Side-chain recognition between a minibinder and a nuclear transport factor 2 family protein

A site built largely from loops and strands poses a mixed chemical problem. Nonpolar side chains need cover from water, while exposed backbone groups and charges need partners to replace any water they lose. Such a site, on a nuclear transport factor 2 family protein from Pseudomonadota, was the target of a 63-residue helical minibinder.

Target sequence: MTREDYENYLRLFNAKDYDAVFNHFTDDCEVVFAGYCFQGKDTIRKFYDFFHAHTKETITLQRFVAGDDTVALEAIVRLEGLKTITPEMMAAMGMPRLAAMPEGGLFEMQQFIHYHLENGKFKRAMCAIFEPGTEVISSLP

Starting binder: SYRRVMDSYSDEELDELEKIYMKGDFDELRKIVKKHVPDATEQELKNLVYFLGKYLNERARRR

Backbone model:
């Protein structure tokens, strides 16, 4: 998988073209995010349907490294609150550890995303959030 | 930094903030954070409210 191939995939994801998105995944795929593992396209699709109905998510690729069966990347994920997701709503969806999202919120985070590939398709995606707001230390006493 | 802001709240203050967060009252949460960090830009305030909410959510789940 090349950087260009992945950027083509991201255009589909950012456009919320889920039929095309899941053509890039194996039937037994997993997405691991925020301490949850979403198994299978149907489960992942239900999460995206819920989350993206309330939040505009945009992924912008920064750095890309690929091996034979592995992709590792750095990306900026931008979240825009379209409609409030309350803590109660997250708990009702079975994800009480996922933070609520306020309407009108605007938030950017760096993520490290690691993919395992099988026959050129995503078998497993693992997303790690790198906490923003890093303070610069250019000297120590 | 938002870590310094979160560390500045007492346990009693965090208990009150947690109640407000669990109600989903983000307008009230924003007002309280604005009073605590009056020099925050609008974008910094949005980020602070989100990260405070994340911290409060984790705190509430530990109980």

All structures and outcomes came from computational prediction and assessment of the interface, not from measurement.

In the starting model, binder helices 2 and 3 lay against target Thr84, Pro87, Ala100 and Pro102. Helix 4 ran along the target from Pro96 to Phe107, and helix 1 offered arginines to target Glu131 and Glu135. Each mutant was made from, and compared with, the incumbent, the best design up to that point. Substitutions always refer to the binder.

1. Met22 to Tyr, Asn47 to Trp and Phe51 to Val gave a mutant predicted to bind far less strongly than the starting design, which remained the incumbent. Met22 had rested on target Pro87 and Phe51 on target Phe107, while Asn47 had only grazed target Leu106 and Phe107. No reliable pose emerged, so added bulk at 22 and 47 could not be distinguished from the lost ring at 51 as the cause.

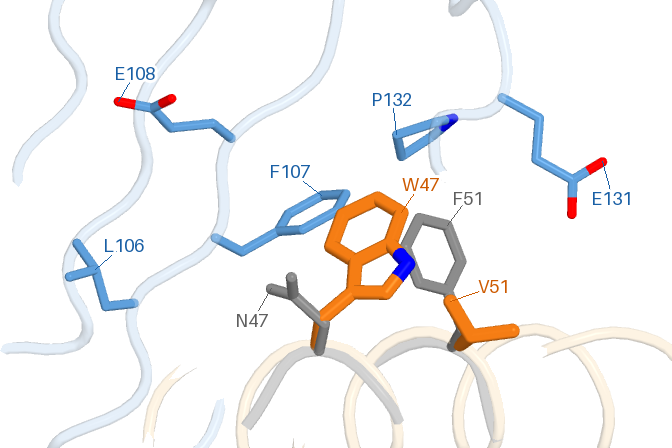
Asn47 to Trp and Phe51 to Val, overlaid on the earlier pose near target Leu106, Phe107 and Glu131, with old side chains gray, new ones orange and target residues blue. In every panel, a dashed line is a polar contact in that particular model; a bond that most other predictions lack is treated as absent in the text.

2. In the modelled complex, the mutant carrying Arg30 to Lys, Val33 to Phe and Lys54 to Leu bound far more favorably and became the incumbent. Positions 30 and 33 had no persistent contact with the target before or after. Leu54 kept the lysine's packing on target Ala99 and added Phe107, plausibly because an uncharged side chain suited these nonpolar neighbors. Binder Tyr2 also reached target Phe107, Val49 met target Pro102, and Gln43 hydrogen-bonded to the backbone of target Gly104, although Phe26 left target Ala100. The gain belonged to the three substitutions together.

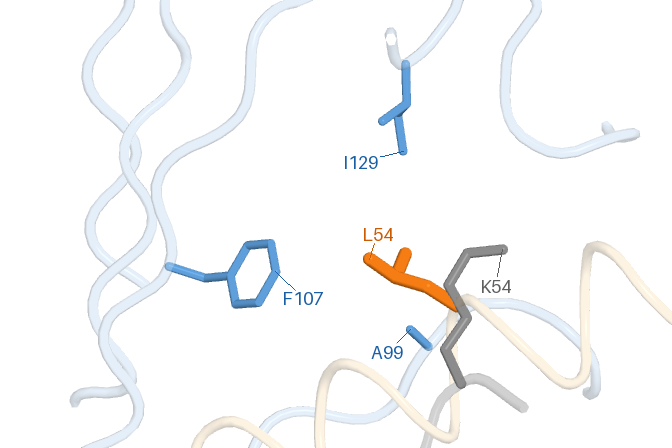
Lys54 to Leu beside target Ala99, Phe107 and Ile129.

3. Asn47 to His rendered the binder more potent in prediction, and this mutant became the incumbent. The asparagine had hydrogen-bonded to the backbone of target Leu106; the histidine instead packed on target Phe107, which binder Tyr2, Phe51 and Leu54 ceased to touch. Binder Gln43 took up a backbone bond to target Leu106, Lys46 gained one to target Glu103, and Phe26 regained target Ala100. The imidazole apparently supplied a compact ring partner for the phenylalanine while its neighbors satisfied the backbone.

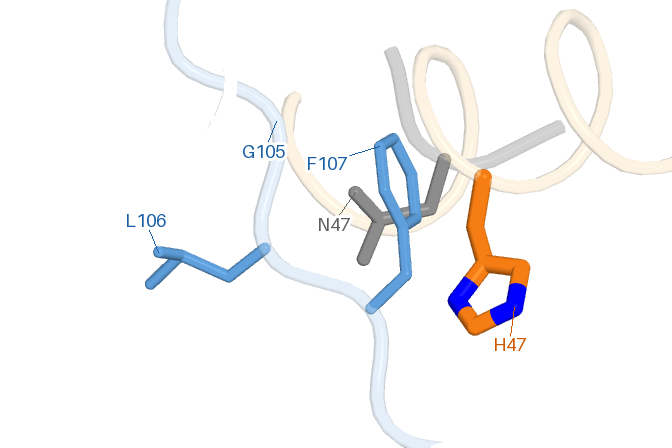
Asn47 to His beside target Gly105, Leu106 and Phe107.

4. The mutant with Phe26 to Trp, Lys46 to Leu and Asn57 to Glu, modelled with the target, appeared a much weaker binder and was set aside. Trp26 preserved the packing on target Thr84, Pro87, Ala100 and Pro102. Leu46, however, lost target Gly104 and the backbone bond to Glu103. Glu57 still lay against target Arg97 but lost the hydrogen bonds to that residue and to the backbone of Ala34. The missing polar contacts offered a likely explanation.

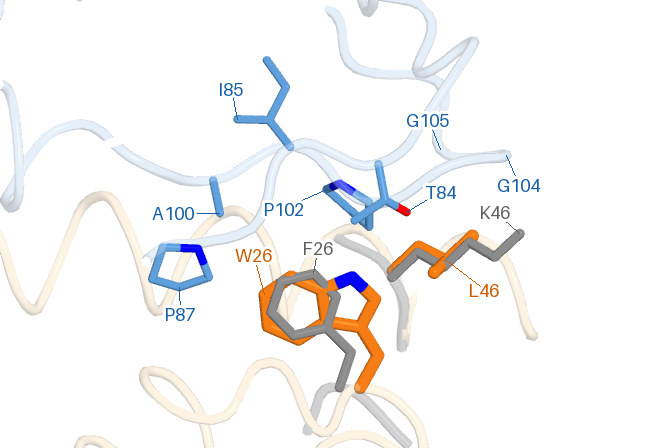
Phe26 to Trp and Lys46 to Leu near target Thr84, Pro87, Ala100, Pro102 and Gly105.

5. In silico, Val49 to Thr, Tyr50 to Lys and Leu54 back to Lys lowered affinity sharply, and the incumbent stood. Val49 had touched target Pro102, Leu54 target Ala99, and Tyr50 a nonpolar patch formed by target Leu79, Ala99, Met101, Phe107 and Met109. The mutant could not be placed with confidence. Burying a charge in that patch would be costly, though the substitutions were not separated.

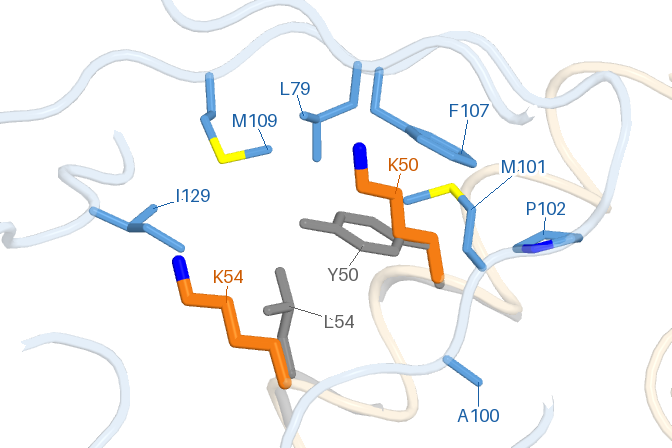
Tyr50 to Lys and Leu54 to Lys, overlaid on the earlier pose near target Leu79, Met101, Phe107 and Met109.

6. The Tyr50 to Arg mutant was predicted to bind far less strongly than the incumbent and was dropped. The binder adopted a different pose, in which arginine retained target Phe107 and Met109, reached Ile129 and formed a salt bridge with Glu131, but abandoned Leu79, Ala99 and Met101. An ion pair seemingly could not compensate for the tyrosine's fit to the nonpolar patch.

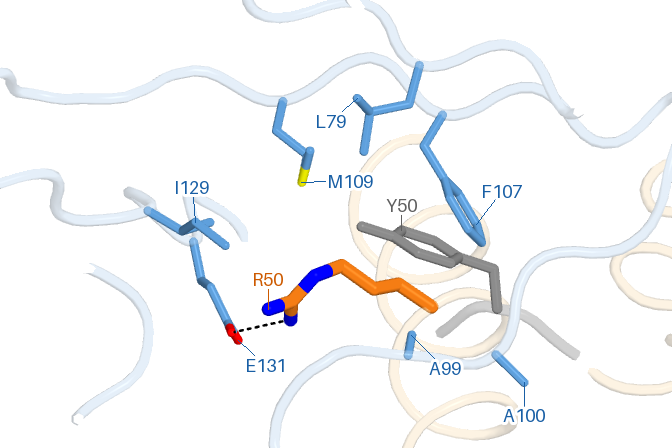
Tyr50 to Arg among target Leu79, Ala99, Phe107, Met109, Ile129 and Glu131.

7. In the modelled complex, the Leu54 to Arg mutant bound about as favorably as the incumbent, which kept its leucine. Arginine traded packing on target Ala99 for packing on Ile129 and a salt bridge with Glu131, while binder Arg3 lost its packing on that glutamate. The exchanges seemed to balance. Position 54 could thus accept a charge, which cautioned against crediting the gain in mutant 2 simply to removing one.

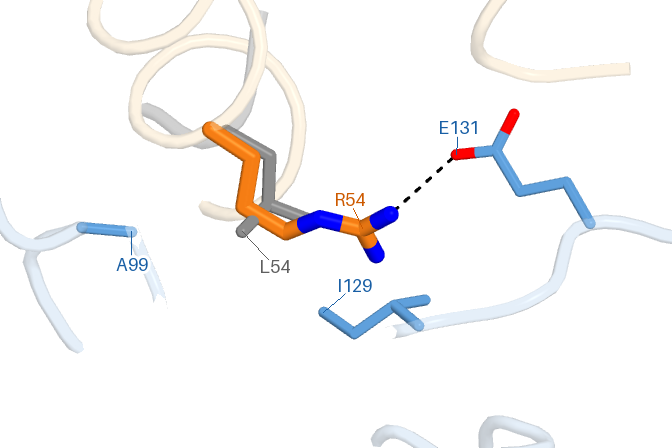
Leu54 to Arg near target Ala99, Ile129 and Glu131.

8. Tyr21 to Ser, Phe51 to Tyr and Asn57 to Gln rendered the binder far less potent in prediction and were not retained. Tyr21 had packed on target Pro87 and Ala100 and hydrogen-bonded to the latter's backbone, a reach that serine lacks. Phe51 had lain against target Glu131, and Asn57 had bonded to target Ala34 and Arg97. Without a dependable pose, the loss could not be apportioned.

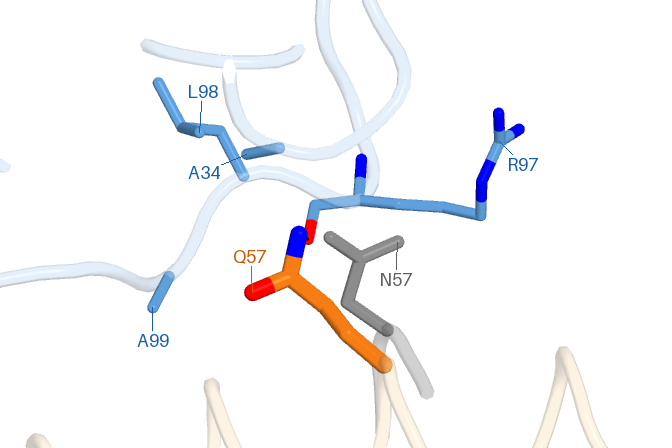
Asn57 to Gln near target Ala34, Arg97, Leu98 and Ala99.

9. The Arg3 to Tyr mutant, modelled with the target, appeared a weaker binder, so arginine stayed. It had packed on target Glu131 and formed a salt bridge with it, whereas tyrosine merely brushed target Pro132. A neutral ring was presumably a poor replacement for a cation facing a carboxylate.

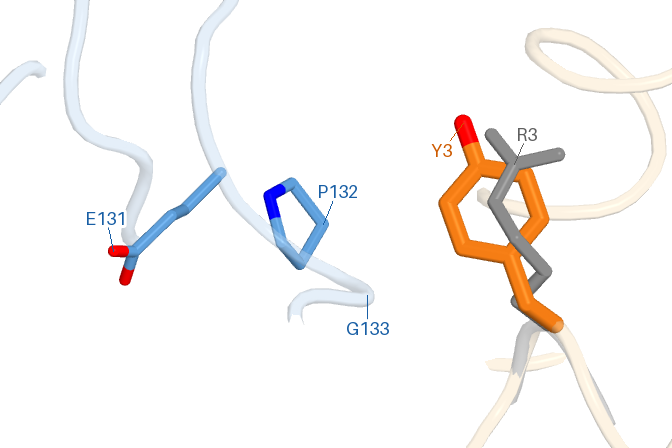
Arg3 to Tyr near target Glu131, Pro132 and Gly133.

10. In silico, Arg4 to Glu, Lys46 to Tyr and Tyr50 to Phe lowered affinity greatly, and the incumbent was kept. Glu4 lost the salt bridge to target Glu135, Tyr46 lost target Gly104 and the Glu103 backbone bond, and Phe50 held the nonpolar patch except for Met109. Binder Tyr21 moved its backbone bond from target Ala100 to Arg97, while Arg3 and Phe26 each shed some packing. New links from binder Glu18 to target Arg97 and from binder Asn57 to target Tyr36 evidently did not offset these scattered losses.

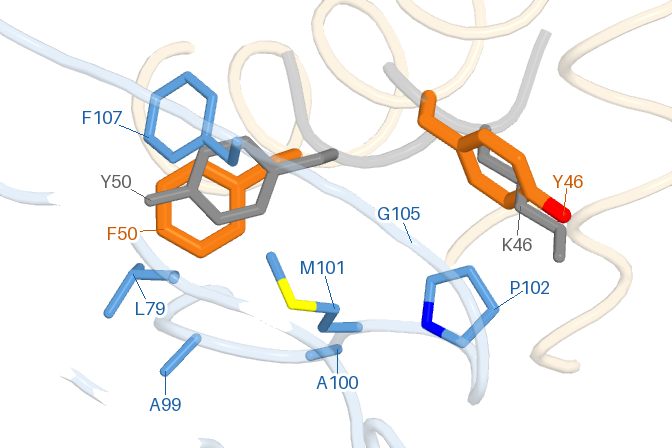
Tyr50 to Phe and Lys46 to Tyr near target Leu79, Met101, Pro102, Gly105 and Phe107.

11. Asn57 to Glu, Ala60 to Gln and Arg61 to Asn gave a mutant predicted to bind far less strongly, and it was discarded. Gln60 packed on target Arg97, which alanine had hardly reached, but Asn61 lost target Gly35 and Glu57 made only glancing contacts. As in mutant 4, glutamate formed no salt bridge with Arg97 and forfeited the asparagine's hydrogen bonds, suggesting that geometry mattered more here than opposite charge.

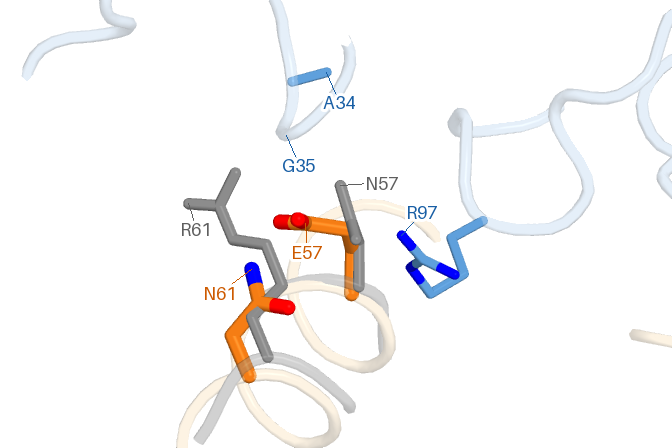
Asn57 to Glu and Arg61 to Asn near target Ala34, Gly35 and Arg97.

12. In the modelled complex, the Arg4 to Leu mutant bound about as favorably as the incumbent and did not replace it. The salt bridge with target Glu135 disappeared, and leucine found no lasting partner. That ion pair apparently contributed little, as is common when water competes for both charges.

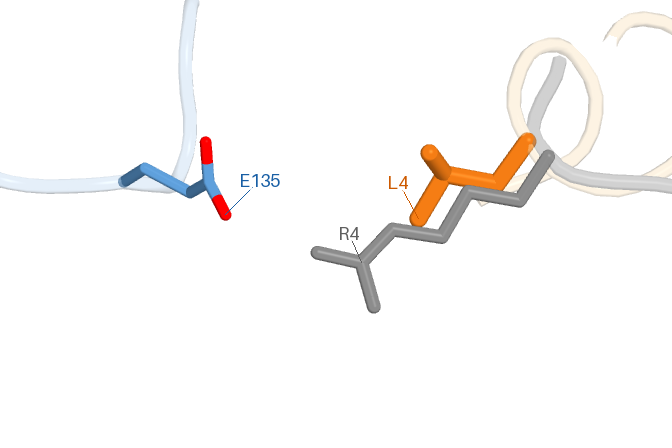
Arg4 to Leu with target Glu135.

13. Tyr21 to Val rendered the binder far less potent in prediction, so tyrosine stayed. No trustworthy pose was obtained. Valine has neither a ring to span target Pro87 and Ala100 nor a hydroxyl for the Ala100 backbone, and it is a poor helix former. Together with the serine in mutant 8, this suggested that a short side chain was inadequate here.

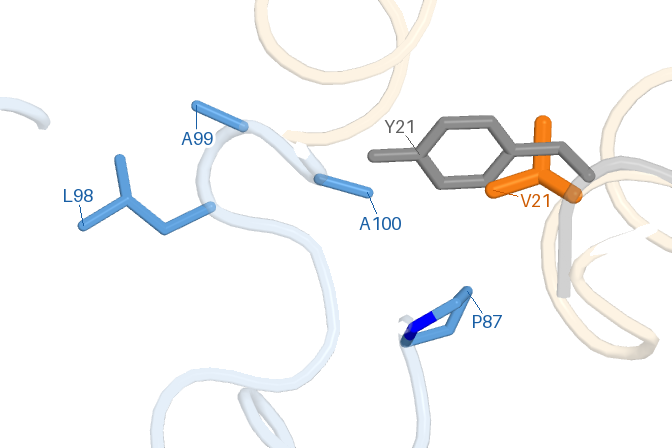
Tyr21 to Val near target Pro87, Leu98, Ala99 and Ala100.

14. The mutant with Arg4 to Lys, Phe26 to Leu and Tyr50 to Asp, modelled with the target, appeared a much weaker binder and was set aside. Its placement was uncertain. Lysine preserved a charge that had seemed dispensable, so suspicion fell on the lost rings: Phe26 had covered target Pro87 and Pro102, and Tyr50 had occupied a patch ill suited to a carboxylate.

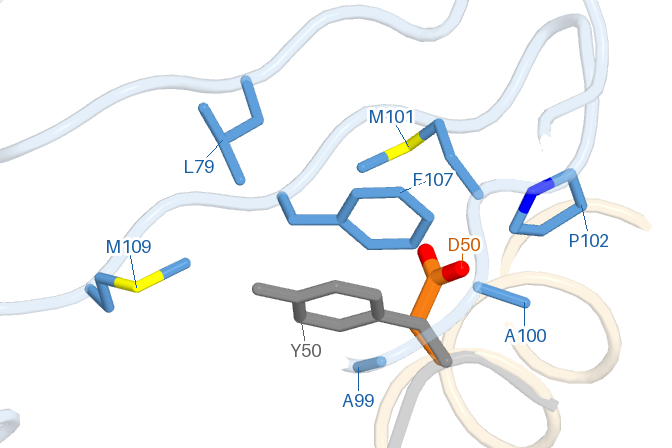
Tyr50 to Asp, overlaid on the earlier pose near target Leu79, Met101, Phe107 and Met109.

15. In silico, Ser1 to Thr, Gln43 to Glu and Tyr50 to Trp lowered affinity markedly, and the incumbent stood. Thr1 gained a contact with target Gly133. Glu43, lacking an amide donor, lost the backbone bonds to target Gly104 and Leu106, and binder Lys46 slipped off target Gly105. Trp50 retained only target Phe107 and Met109, perhaps because the larger ring fitted less well. Either substitution in helix 4 could have been responsible.

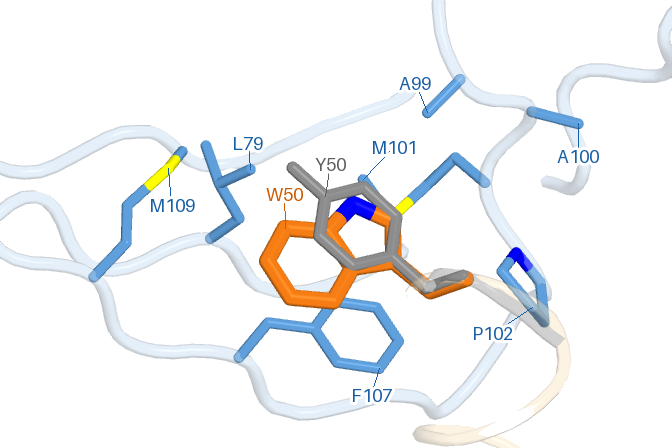
Tyr50 to Trp among target Leu79, Ala99, Met101, Phe107 and Met109.

16. The Lys46 to Tyr mutant was predicted to bind far less strongly and was dropped. Tyrosine kept the packing on target Pro102, Gly104 and Gly105 and even added Phe107, but lost the hydrogen bond to the Glu103 backbone. The same bond had vanished in mutants 4 and 10. A flexible cationic donor therefore seemed worth more at this turn than extra nonpolar contact.

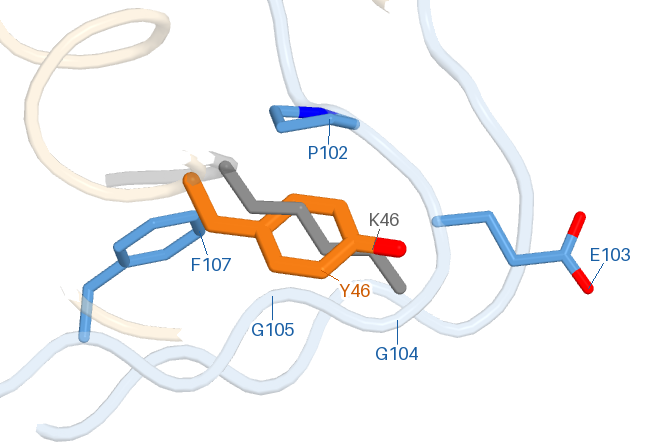
Lys46 to Tyr near target Pro102, Glu103, Gly104, Gly105 and Phe107.

17. In the modelled complex, the mutant carrying Phe26 to Met, Tyr50 to Ala and Arg61 to Ser bound far less favorably and was not retained. It yielded no credible pose. Alanine could hardly cover the patch around target Met101 and Phe107, but the ring on target Pro87 and Pro102 and the arginine on target Gly35 were removed too, leaving the cause unresolved.

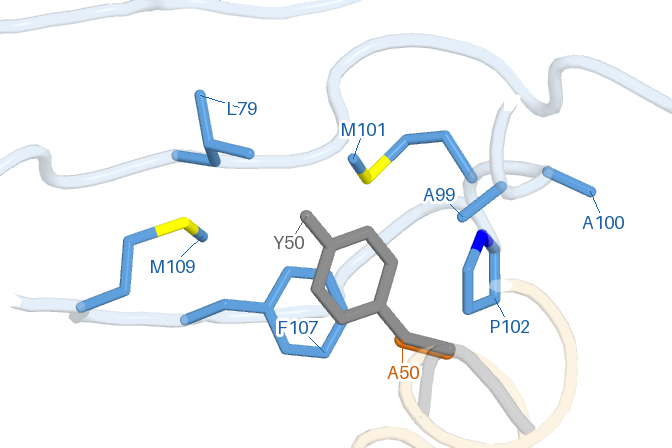
Tyr50 to Ala, overlaid on the earlier pose near target Leu79, Met101, Phe107 and Met109.

18. Gly24 to Ala left predicted potency essentially unchanged, and glycine was kept. This binder loop residue had barely reached target Pro87. The added methyl group packed on target Thr86, while binder Phe26 lost its contact with Pro87, so one small contact seemed to replace another.

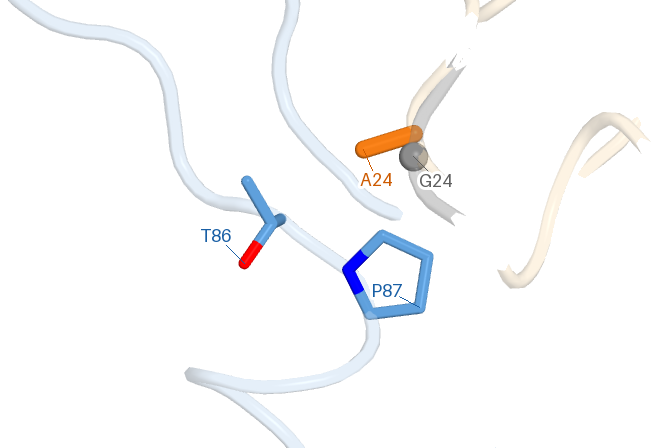
Gly24 to Ala beside target Thr86 and Pro87.

19. The Arg61 to Gln mutant, modelled with the target, appeared no different as a binder, and the incumbent stood. Arginine had packed on target Gly35, whereas glutamine only skimmed target Ala34, Gly35 and Arg97. This contact at the end of helix 4 seemed expendable, which pointed to position 57 as a likelier source of the loss in mutant 11.

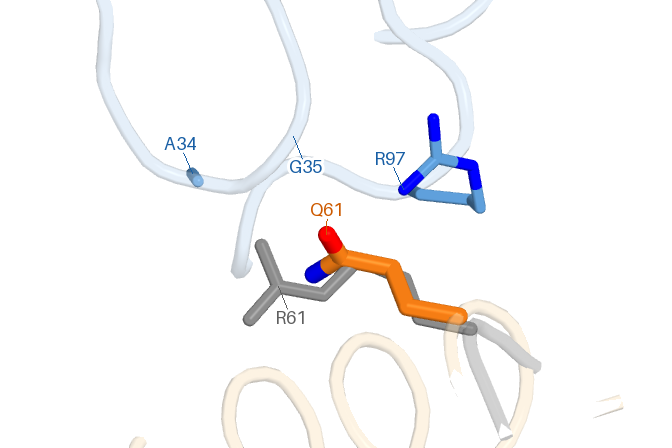
Arg61 to Gln near target Ala34, Gly35 and Arg97.

The best design overall was mutant 3, which carried Arg30 to Lys, Val33 to Phe, Asn47 to His and Lys54 to Leu, and was predicted to bind far more strongly than the starting design, with a confidently modelled interface.

Final binder: SYRRVMDSYSDEELDELEKIYMKGDFDELKKIFKKHVPDATEQELKHLVYFLGLYLNERARRR

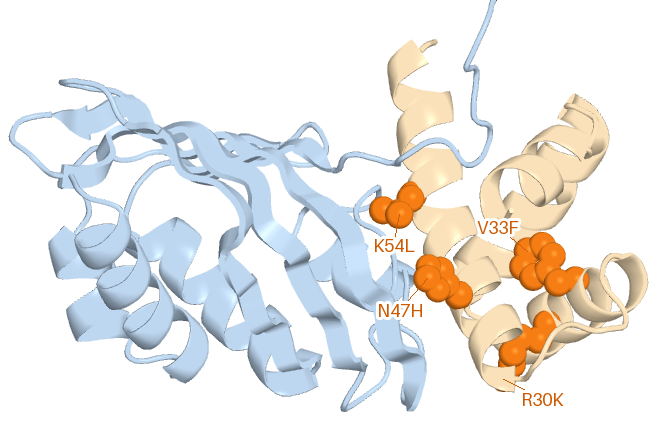
The whole final complex, with the target pale blue, the binder pale orange and side chains that differ from the start as orange spheres.

The predictions favored an interface that combined fitted rings with hydrogen bonds to the target backbone. Single substitutions supported binder Tyr50 on the patch around target Met101 and Phe107, Tyr21 across target Pro87 and Ala100, and His47 against target Phe107. They also supported a cationic donor, Lys46, at the target Glu103 backbone and a cation, Arg3, opposite target Glu131. The case for the binder's Phe26 ring on the target prolines, and for its Gln43 and Asn57 amides as backbone partners, rested on contacts and combined substitutions and was less certain.

Binder position 54 accepted leucine or arginine, and positions 4, 24 and 61 each tolerated a substitution. The predictions argued against charge at 50, short side chains at 21, bulky uncharged ones at 46 and, more tentatively, carboxylates at 43 and 57. On this target, a new salt bridge or extra packing was not expected to repay the loss of a well-seated tyrosine or of the lysine's bond to the backbone.